Client: The target is the histidine-containing phosphotransfer protein from Pentapetalae, and the binder is a small helical protein.
Target sequence: MDALVAQLQMQFRDYTISLYQQGFLDDQFTELKKLQDDGSPDFVAEVLSLFFEDCVKLIGNMARALDQTGTVDFSQVGASVHQLKGSSSSVGAKRVKGLCVTFKEYCEAKNYEGCVRCLQQVDIEYKALKTKLQDMFNLEKQIIQAGGRVPQVDIN
Starting binder sequence: MKKKKKKKFKELIELFFEFFKSAKDKDLKKALRLFYRLVNIFGNEELEYFLKTLKELESNKFKENFDDQRKLIAKWYIKMVENMLED

Predicted starting complex, target first:
């Protein structure tokens, strides 16, 4: 049992570090985790759930705005990109945030093809992040079920 | 019409700060969820006002009355809003 806990904790630590190294997360996610305590054990998962809800809503809004007949309203697309940048920044979704910076530039330039490409990449990246975070939470669950504690991970 | 909407957002911000200043620890986590929802519907003017107020709370004598958790939450809010306003 102690050997299993140690193995799972090592897997969790290595996996978490890899998410930062691959740019899925930045240190804002570390700040978010600091707010979770025994009185709110699901806090990070709850905030992430709100972020993923925002992704679905905002991607849908942008897709509809880009698919309008006639002139595309890039101001409307830009407003959605602005909100997505805020949401992704708040949870430390580094890749999604980075795409929002590029996406905003395409909106300002009224570059339809660039906006479509960025929207497609945003959809890919938020879904990838969601899967990665689900795997991370599954490791946490396994540690707890084995009788261990989820370790603090030193990213620096 | 835009005036009425702008006034409503300002009132929501002020109400949130009154709640944040007086809330107990377990209610602060719920306030974080509410705050997250509110700031994601704000425009830049509302966010700039929010940021100014957060920085005033973080920097003045009200900090001495805040516990460590509330101070950490205020710093998290400031960093979040700064990222939202950043290009």
């Amino acid at each position: 049992m102690d050997a299993l806990v140690a193995q799972l904790q090592m897997q969790f630590r290595d996996y978490t570090i890899s998410l930062y190294q691959q740019g899925f997360l930045d240190d804002q996610f570390t700040e978010l985790k600091k707010l979770q305590d025994d009185g709110s054990p699901d806090f990070v998962a709850e905030v992430l759930s709100l972020f993923f809800e925002d992704c679905v809503k905002l991607i849908g809004n942008m897709a509809r705005a880009l698919d309008q007949t006639g002139t595309v309203d890039f101001s409307q697309v830009g407003a959605s990109v602005h909100q997505l940048k805020g949401s992704s920044s708040s949870v430390g979704a580094k890749r999604v945030k980075g795409l929002c910076v590029t996406f905003k530039e395409y909106c300002e330039a009224k570059n339809y093809e660039g906006c479509v490409r960025c929207l497609q990449q945003v959809d890919i990246e938020y879904k990838a992040l969601k899967t990665k975070l689900q795997d991370m939470f599954n490791l946490e669950k396994q540690i707890i079920q084995a009788g261990g504690r989820v370790p603090q991970v030193d990213i620096n | 019409m835009k005036k009425k909407k702008k006034k409503k957002f300002k009132e929501l911000i002020e109400l949130f700060f009154e709640f944040f200043k007086s809330a107990k620890d377990k209610d602060l986590k719920k306030a974080l969820r509410l705050f997250y929802r509110l700031v994601n519907i704000f425009g830049n003017e509302e966010l700039e006002y929010f940021l100014k107020t957060l920085k005033e709370l973080e920097s003045n004598k009200f900090k001495e009355n805040f516990d460590d958790q509330r101070k950490l939450i205020a710093k998290w809010y400031i960093k979040m809003v700064e990222n939202m306003l950043e290009d």
Every structure discussed here, and every effect on binding, is a computational prediction rather than a measurement. The first mutation is Arg33Lys, in the binder's second helix. What does it do?

Consultant: With Arg33Lys the modelled interface improves, so lysine stays in the working design. Arg33 packs on the target's Phe43 and Glu46 and forms a salt bridge with Glu46. Lys33 keeps that salt bridge and the Phe43 contact, and adds packing on the target's Val47 and Leu50. Nearby, the binder's Arg37 gains a hydrogen bond to the backbone of Leu50, while Asn40 loses one to Ser87. Lysine probably suits this spot because it keeps the positive charge while its slim aliphatic chain can lie against apolar neighbours.

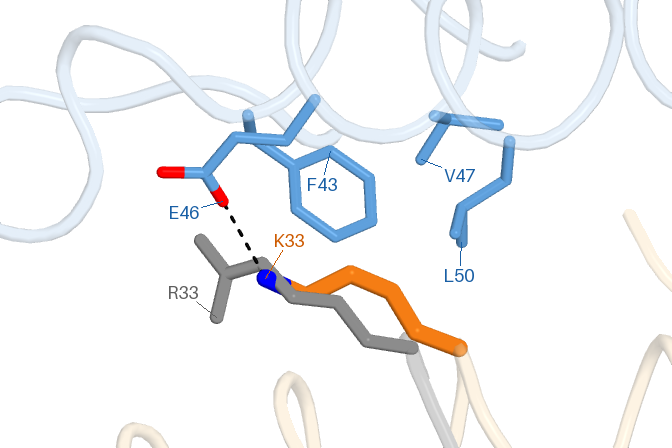
Arg33Lys on the binder, with the old side chain in gray, the new one in orange and the target's Phe43, Glu46, Val47 and Leu50 in blue. Here and below, any dashes link polar atoms that lie close in one sampled model; the text follows the consensus of the predictions, so the two can differ.

Client: One turn further along the same helix, what about Arg37Lys?

Consultant: Arg37Lys has a negative predicted effect, and the working design keeps its arginine. Arg37 pairs with two acidic target residues, Glu53 and Asp54, packs on Leu50 and hydrogen-bonds to that residue's backbone. Lys37 retains the packing and the salt bridge with Glu53 but loses the other two interactions. The likely reason is that arginine's larger charged group can serve several partners at once, which lysine manages less well.

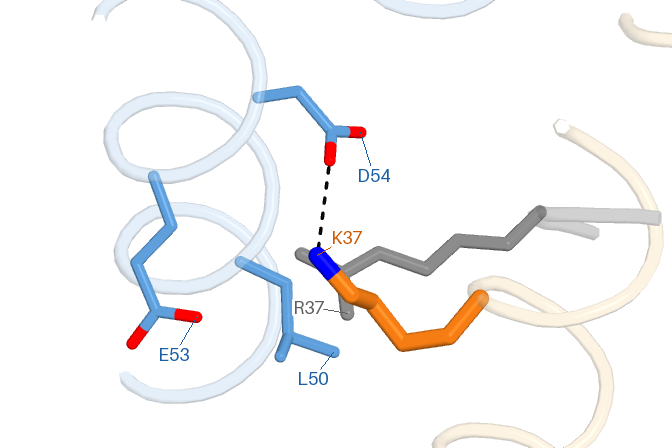
Arg37Lys on the binder, beside the target's Leu50, Glu53 and Asp54.

Client: The next design combines Lys29Tyr, in the second helix, with Leu72Gly, in the fourth.

Consultant: For Lys29Tyr + Leu72Gly the modelled interface deteriorates sharply, and neither mutation is kept. Lys29 forms a salt bridge with the target's Asp37 and hydrogen bonds to Ser40 and the backbone of Leu35. Tyr29 still reaches that backbone, hydrogen-bonds to Asp37 and packs on Leu35 and Phe43, but it brings no positive charge. Gly72, having no side chain, gives up Leu72's packing on the target's Lys34. Losing the charge and the apolar side chain may both hurt; the pair doesn't show which matters more.

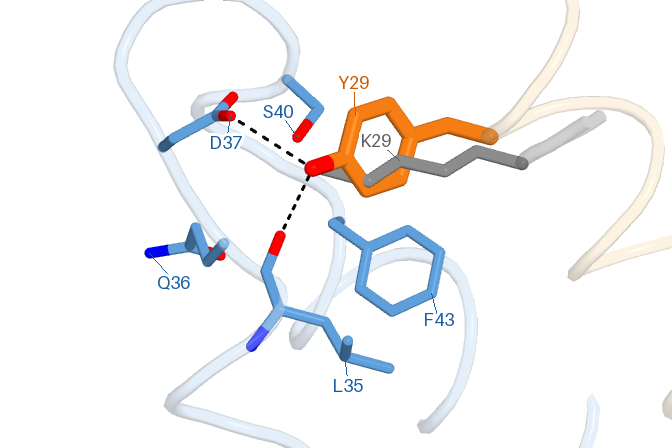
Lys29Tyr on the binder, among the target's Leu35, Gln36, Asp37, Ser40 and Phe43.

Client: Leu32Met + Asn83Phe touches the same two helices. How does that design fare?

Consultant: The predicted effect of Leu32Met + Asn83Phe is positive, and both mutations join the working design. Asn83 makes only marginal contact with the target, whereas Phe83 packs on Lys85, Ser89, Lys97 and Val101. Met32 keeps Leu32's contact with Phe43 and adds one with Leu35. A large aromatic ring probably covers surface that the small polar asparagine leaves open, though the gain belongs to the pair.

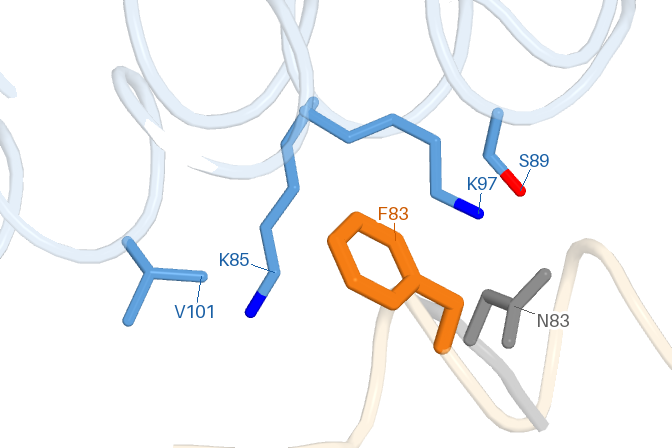
Asn83Phe on the binder, next to the target's Lys85, Ser89, Lys97 and Val101.

Client: Does Asn44Arg, in the third helix, change anything?

Consultant: Hardly: Asn44Arg leaves the prediction about where it was, and the working design stays as it is. Neither Asn44 nor Arg44 has a steady contact with the target. A salt bridge between the binder's Asp87 and the target's Lys104 appears elsewhere, without a visible benefit. The added charge presumably has nothing close enough to act on.

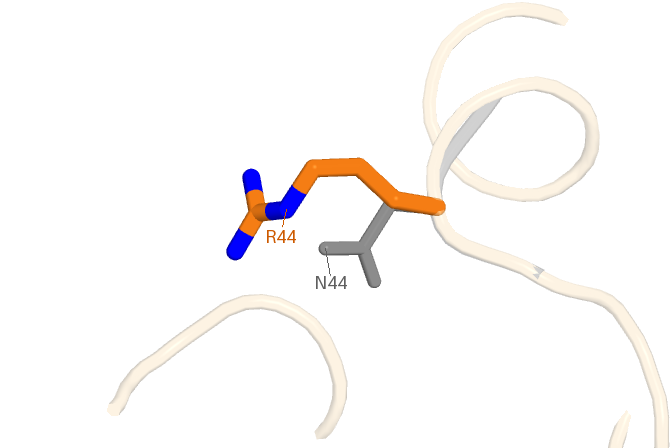
Asn44Arg on the binder, with no target residue close enough to be drawn.

Client: Back in the fourth helix, consider Lys75Tyr + Phe83Glu.

Consultant: That design is much worse: the predicted effect of Lys75Tyr + Phe83Glu is strongly negative, so Lys75 and Phe83 remain. Glu83 gains a salt bridge with the target's Lys97 but keeps only the Ser89 part of Phe83's packing. Tyr75 loses Lys75's contact with the target's Glu31. One salt bridge probably doesn't repay the lost aromatic surface at position 83, but Lys75Tyr may share the blame.

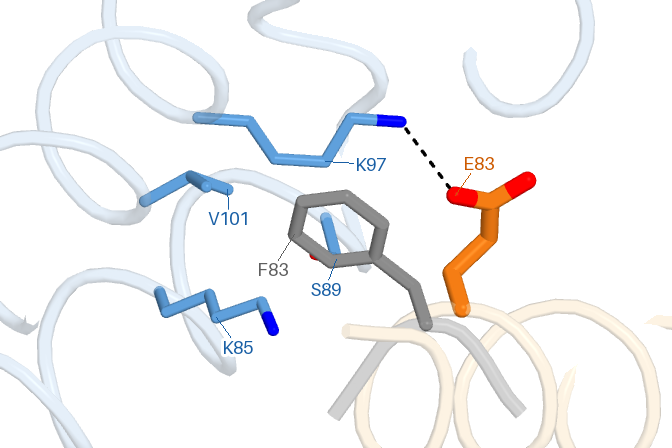
Phe83Glu on the binder, facing the target's Lys85, Ser89, Lys97 and Val101.

Client: Next come two mutations in the second helix, Tyr36Phe + Ile41Gln.

Consultant: The modelled interface improves with Tyr36Phe + Ile41Gln, and both are carried forward. Phe36 packs on the target's Val47, Leu50 and Ser90, just as Tyr36 does. Gln41 nearly loses Ile41's contact with the target's Gln83, which the binder's Asn40 now packs against. In the working design Tyr36's hydroxyl has no lasting partner on the target, so dropping it probably costs little. The contacts don't really explain the gain, or divide it between the two.

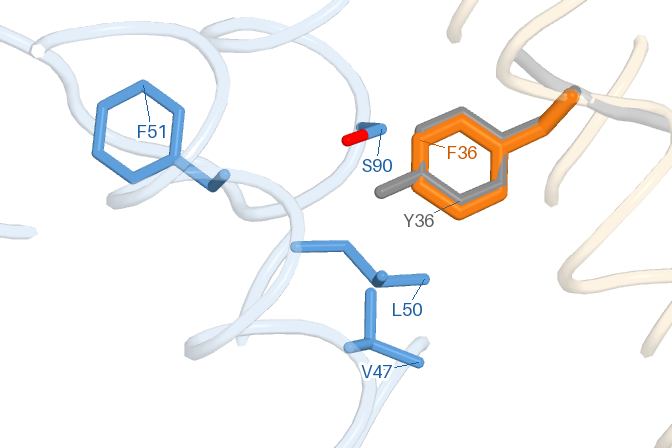
Tyr36Phe on the binder, against the target's Val47, Leu50, Phe51 and Ser90.

Client: Trp76Phe, in the fourth helix, swaps one aromatic for another. Is that neutral?

Consultant: No, on its own Trp76Phe has a negative predicted effect, and tryptophan stays for now. Trp76 packs on the target's Gln28, Glu31, Leu32 and Ser90, and its side chain hydrogen-bonds to the backbone of Ser90. Phe76 keeps the packing and adds Leu35, but it has no polar group to make that bond. The binder's Leu72 and Ile73 also lose their packing on Leu35, and Lys79 its salt bridge with Asp27. These losses together may outweigh the new contact.

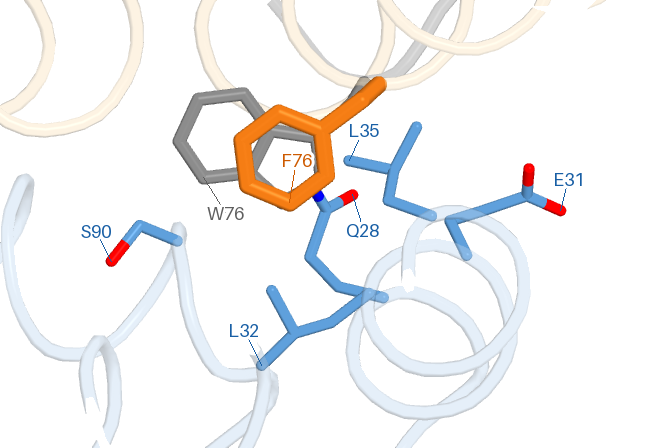
Trp76Phe on the binder, near the target's Gln28, Glu31, Leu32, Leu35 and Ser90.

Client: What does Leu72Asp + Glu86Lys do, with one mutation in the fourth helix and one in the loop after it?

Consultant: Leu72Asp + Glu86Lys makes almost no difference to the prediction, and neither is adopted. Asp72 only grazes the target's Lys34 and Leu35, where Leu72 packs on both. At position 86 the binder's backbone keeps its hydrogen bond to Lys85 with either side chain. Trp76 regains packing on Leu35, which may offset the apolar contact lost at position 72.

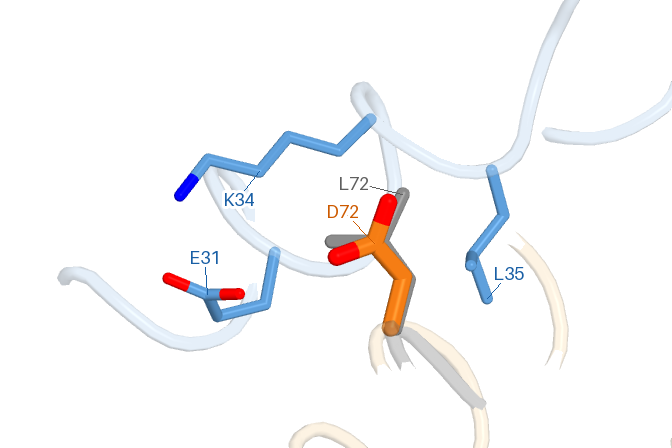
Leu72Asp on the binder, close to the target's Glu31, Lys34 and Leu35.

Client: And Lys29Leu + Lys75Tyr?

Consultant: The modelled interface deteriorates with Lys29Leu + Lys75Tyr, so both lysines are retained. Leu29 still packs on the target's Phe43 but loses the salt bridge with Asp37 and the hydrogen bonds to Ser40 and the backbone of Leu35. Tyr75 keeps packing on Glu31 without Lys75's salt bridge to it. An uncharged side chain is probably a poor match for these acidic neighbours, though the two effects can't be separated.

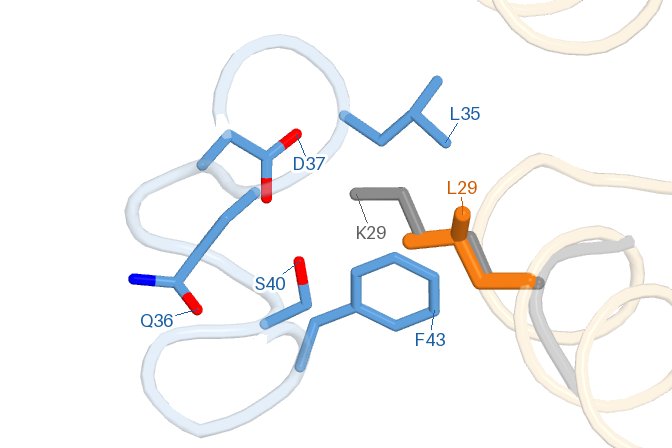
Lys29Leu on the binder, among the target's Leu35, Gln36, Asp37, Ser40 and Phe43.

Client: Trp76Phe returns, now joined by Met84His near the end of the same helix.

Consultant: This time the predicted effect is positive, and Trp76Phe + Met84His enters the working design. Phe76 packs on the target's Glu31, Leu32 and Leu35, again without the bond to Ser90's backbone, so that bond is evidently not indispensable. His84 keeps packing on Gly86, and its backbone bonds to His82 instead of Lys85. The binder's Phe36 now reaches Phe51, Ser87 and Val91. That wider apolar contact may contribute. Since Trp76Phe alone is unfavorable, the gain depends on the combination, not on phenylalanine by itself.

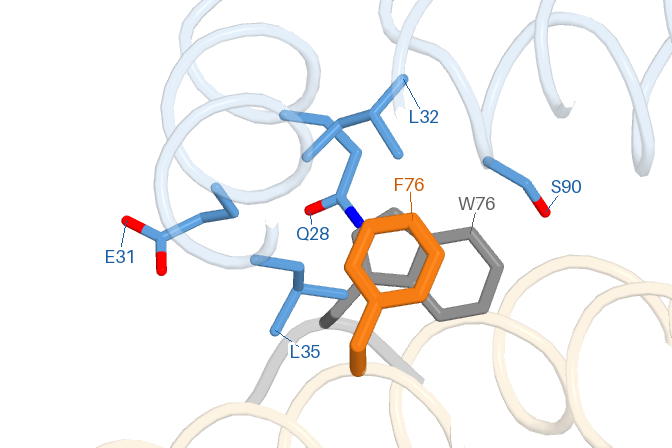
Trp76Phe on the binder, in the design that also carries Met84His, near the target's Gln28, Glu31, Leu32, Leu35 and Ser90.

Client: Asp25Pro + Leu72Asp comes next, at the start of the second helix and in the fourth.

Consultant: Asp25Pro + Leu72Asp is predicted to weaken the interface, and the working design is unchanged. Pro25 merely brushes the target's Gly39, and Asp72 gives up Leu72's packing on Lys34. Meanwhile the binder's Lys29 leaves Asp37 and the backbone of Leu35 to pair with Glu46. Exchanging one acidic partner for another preserves a salt bridge, but the lost contacts around Leu35 may count against the design.

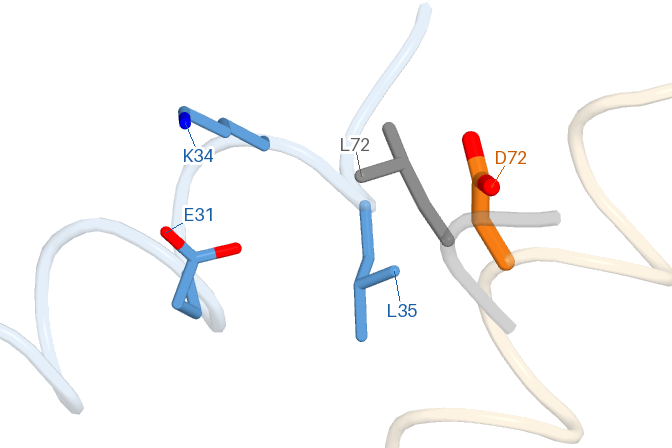
Leu72Asp on the binder, in the design that also carries Asp25Pro, close to the target's Glu31, Lys34 and Leu35.

Client: How about two glycines in the second helix, Lys29Gly + Asn40Gly?

Consultant: With Lys29Gly + Asn40Gly the modelled interface suffers a large deterioration, and both original residues stay. Gly29 loses the salt bridge with the target's Asp37, the hydrogen bonds to Ser40 and Leu35's backbone, and the packing on Leu35. Gly40 no longer packs firmly on Gln83. Glycine has no side chain to replace any of this, which probably explains much of the drop, though not each mutation's share.

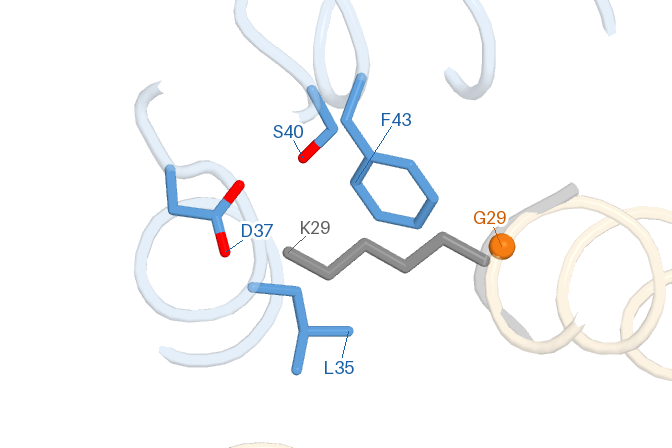
Lys29Gly on the binder, beside the target's Leu35, Asp37, Ser40 and Phe43.

Client: Then Asp25Pro + Met80Phe?

Consultant: Its predicted effect is negative, so Asp25Pro + Met80Phe is set aside. Phe80 packs on the target's Ser90, which Met80 scarcely meets, while position 25 has no steady contact before or after. The contacts don't explain the decline; more aromatic packing evidently isn't enough to secure a gain.

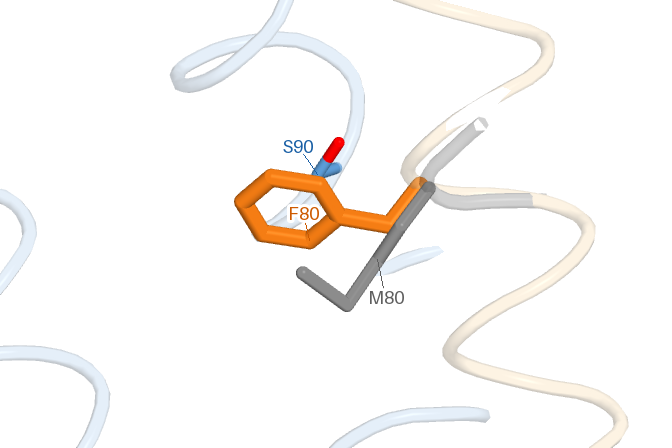
Met80Phe on the binder, with the target's Ser90.

Client: And Lys29Gly + Ile73Val?

Consultant: The modelled interface becomes far worse with Lys29Gly + Ile73Val, and neither is accepted. Gly29 loses every steady contact of Lys29 and only skims the target's Glu46. Val73 does pack on Leu35, which Ile73 hardly meets, but the binder's Lys33 loses its salt bridge with Glu46 and its packing on Phe43. The missing charge at position 29 is a likely contributor, with the pairing again leaving some doubt.

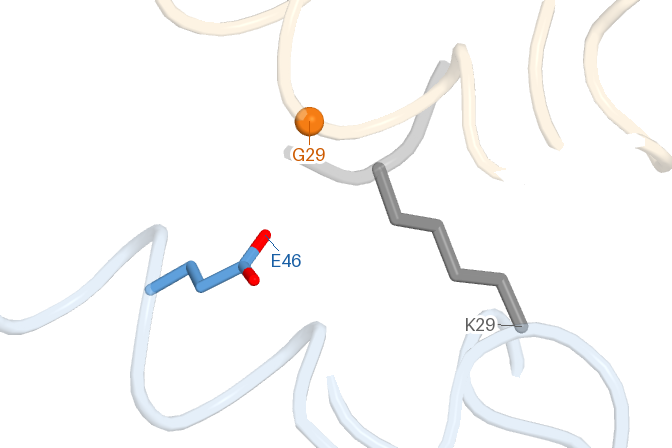
Lys29Gly on the binder, with the old binder laid onto the new pose and the target's Glu46 shown.

Client: Which design is best overall?

Consultant: The working design that gained Trp76Phe + Met84His remains the best, and it is predicted to be far better than the start. It carries Leu32Met, Arg33Lys, Tyr36Phe, Ile41Gln, Trp76Phe, Asn83Phe and Met84His.
Final binder sequence: MKKKKKKKFKELIELFFEFFKSAKDKDLKKAMKLFFRLVNQFGNEELEYFLKTLKELESNKFKENFDDQRKLIAKFYIKMVEFHLED

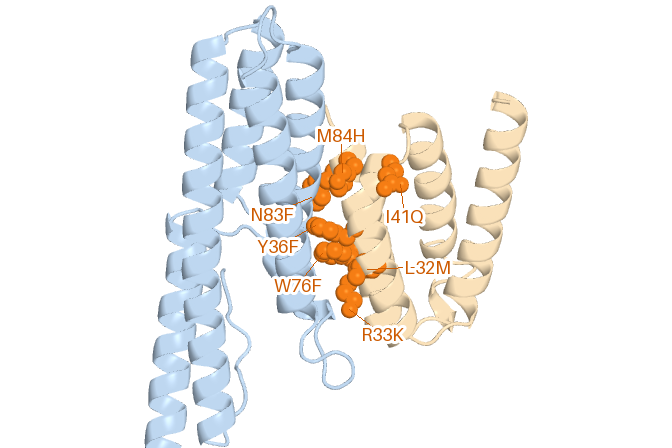
The whole final complex, with the target in pale blue, the binder in pale orange and the side chains that differ from the start as orange spheres.

Client: So what does this target want from a binder?

Consultant: The predictions favor positive charge along the second helix, facing the target's acidic residues. Position 29 wants lysine, for Asp37, Ser40 and the backbone of Leu35: tyrosine, leucine and glycine all accompany losses there, though always beside a second mutation. Position 33 favors lysine over arginine, near Glu46 and the apolar Phe43 and Leu50. Position 37 favors arginine over lysine, near Glu53.

Between these charges, the target offers apolar surface. Phenylalanine at position 36 suits Val47, Leu50, Phe51 and Val91, and methionine at 32 suits Leu35 and Phe43. In the fourth helix, an aromatic at 83 looks better than asparagine or glutamate. Phenylalanine at 76 is favored only together with histidine at 84. Most of these preferences come from paired mutations, so they are less certain than those at positions 33 and 37.

What to avoid, on these predictions, is removing the charge at position 29, or trading the aromatic at 83 for a single salt bridge. Proline at 25 and tyrosine at 75 appear only in designs that lose, but never alone. Leucine at 72 is a reasonable default, since neither glycine nor aspartate brings a gain. Position 44 sits away from the target, and arginine there changes little.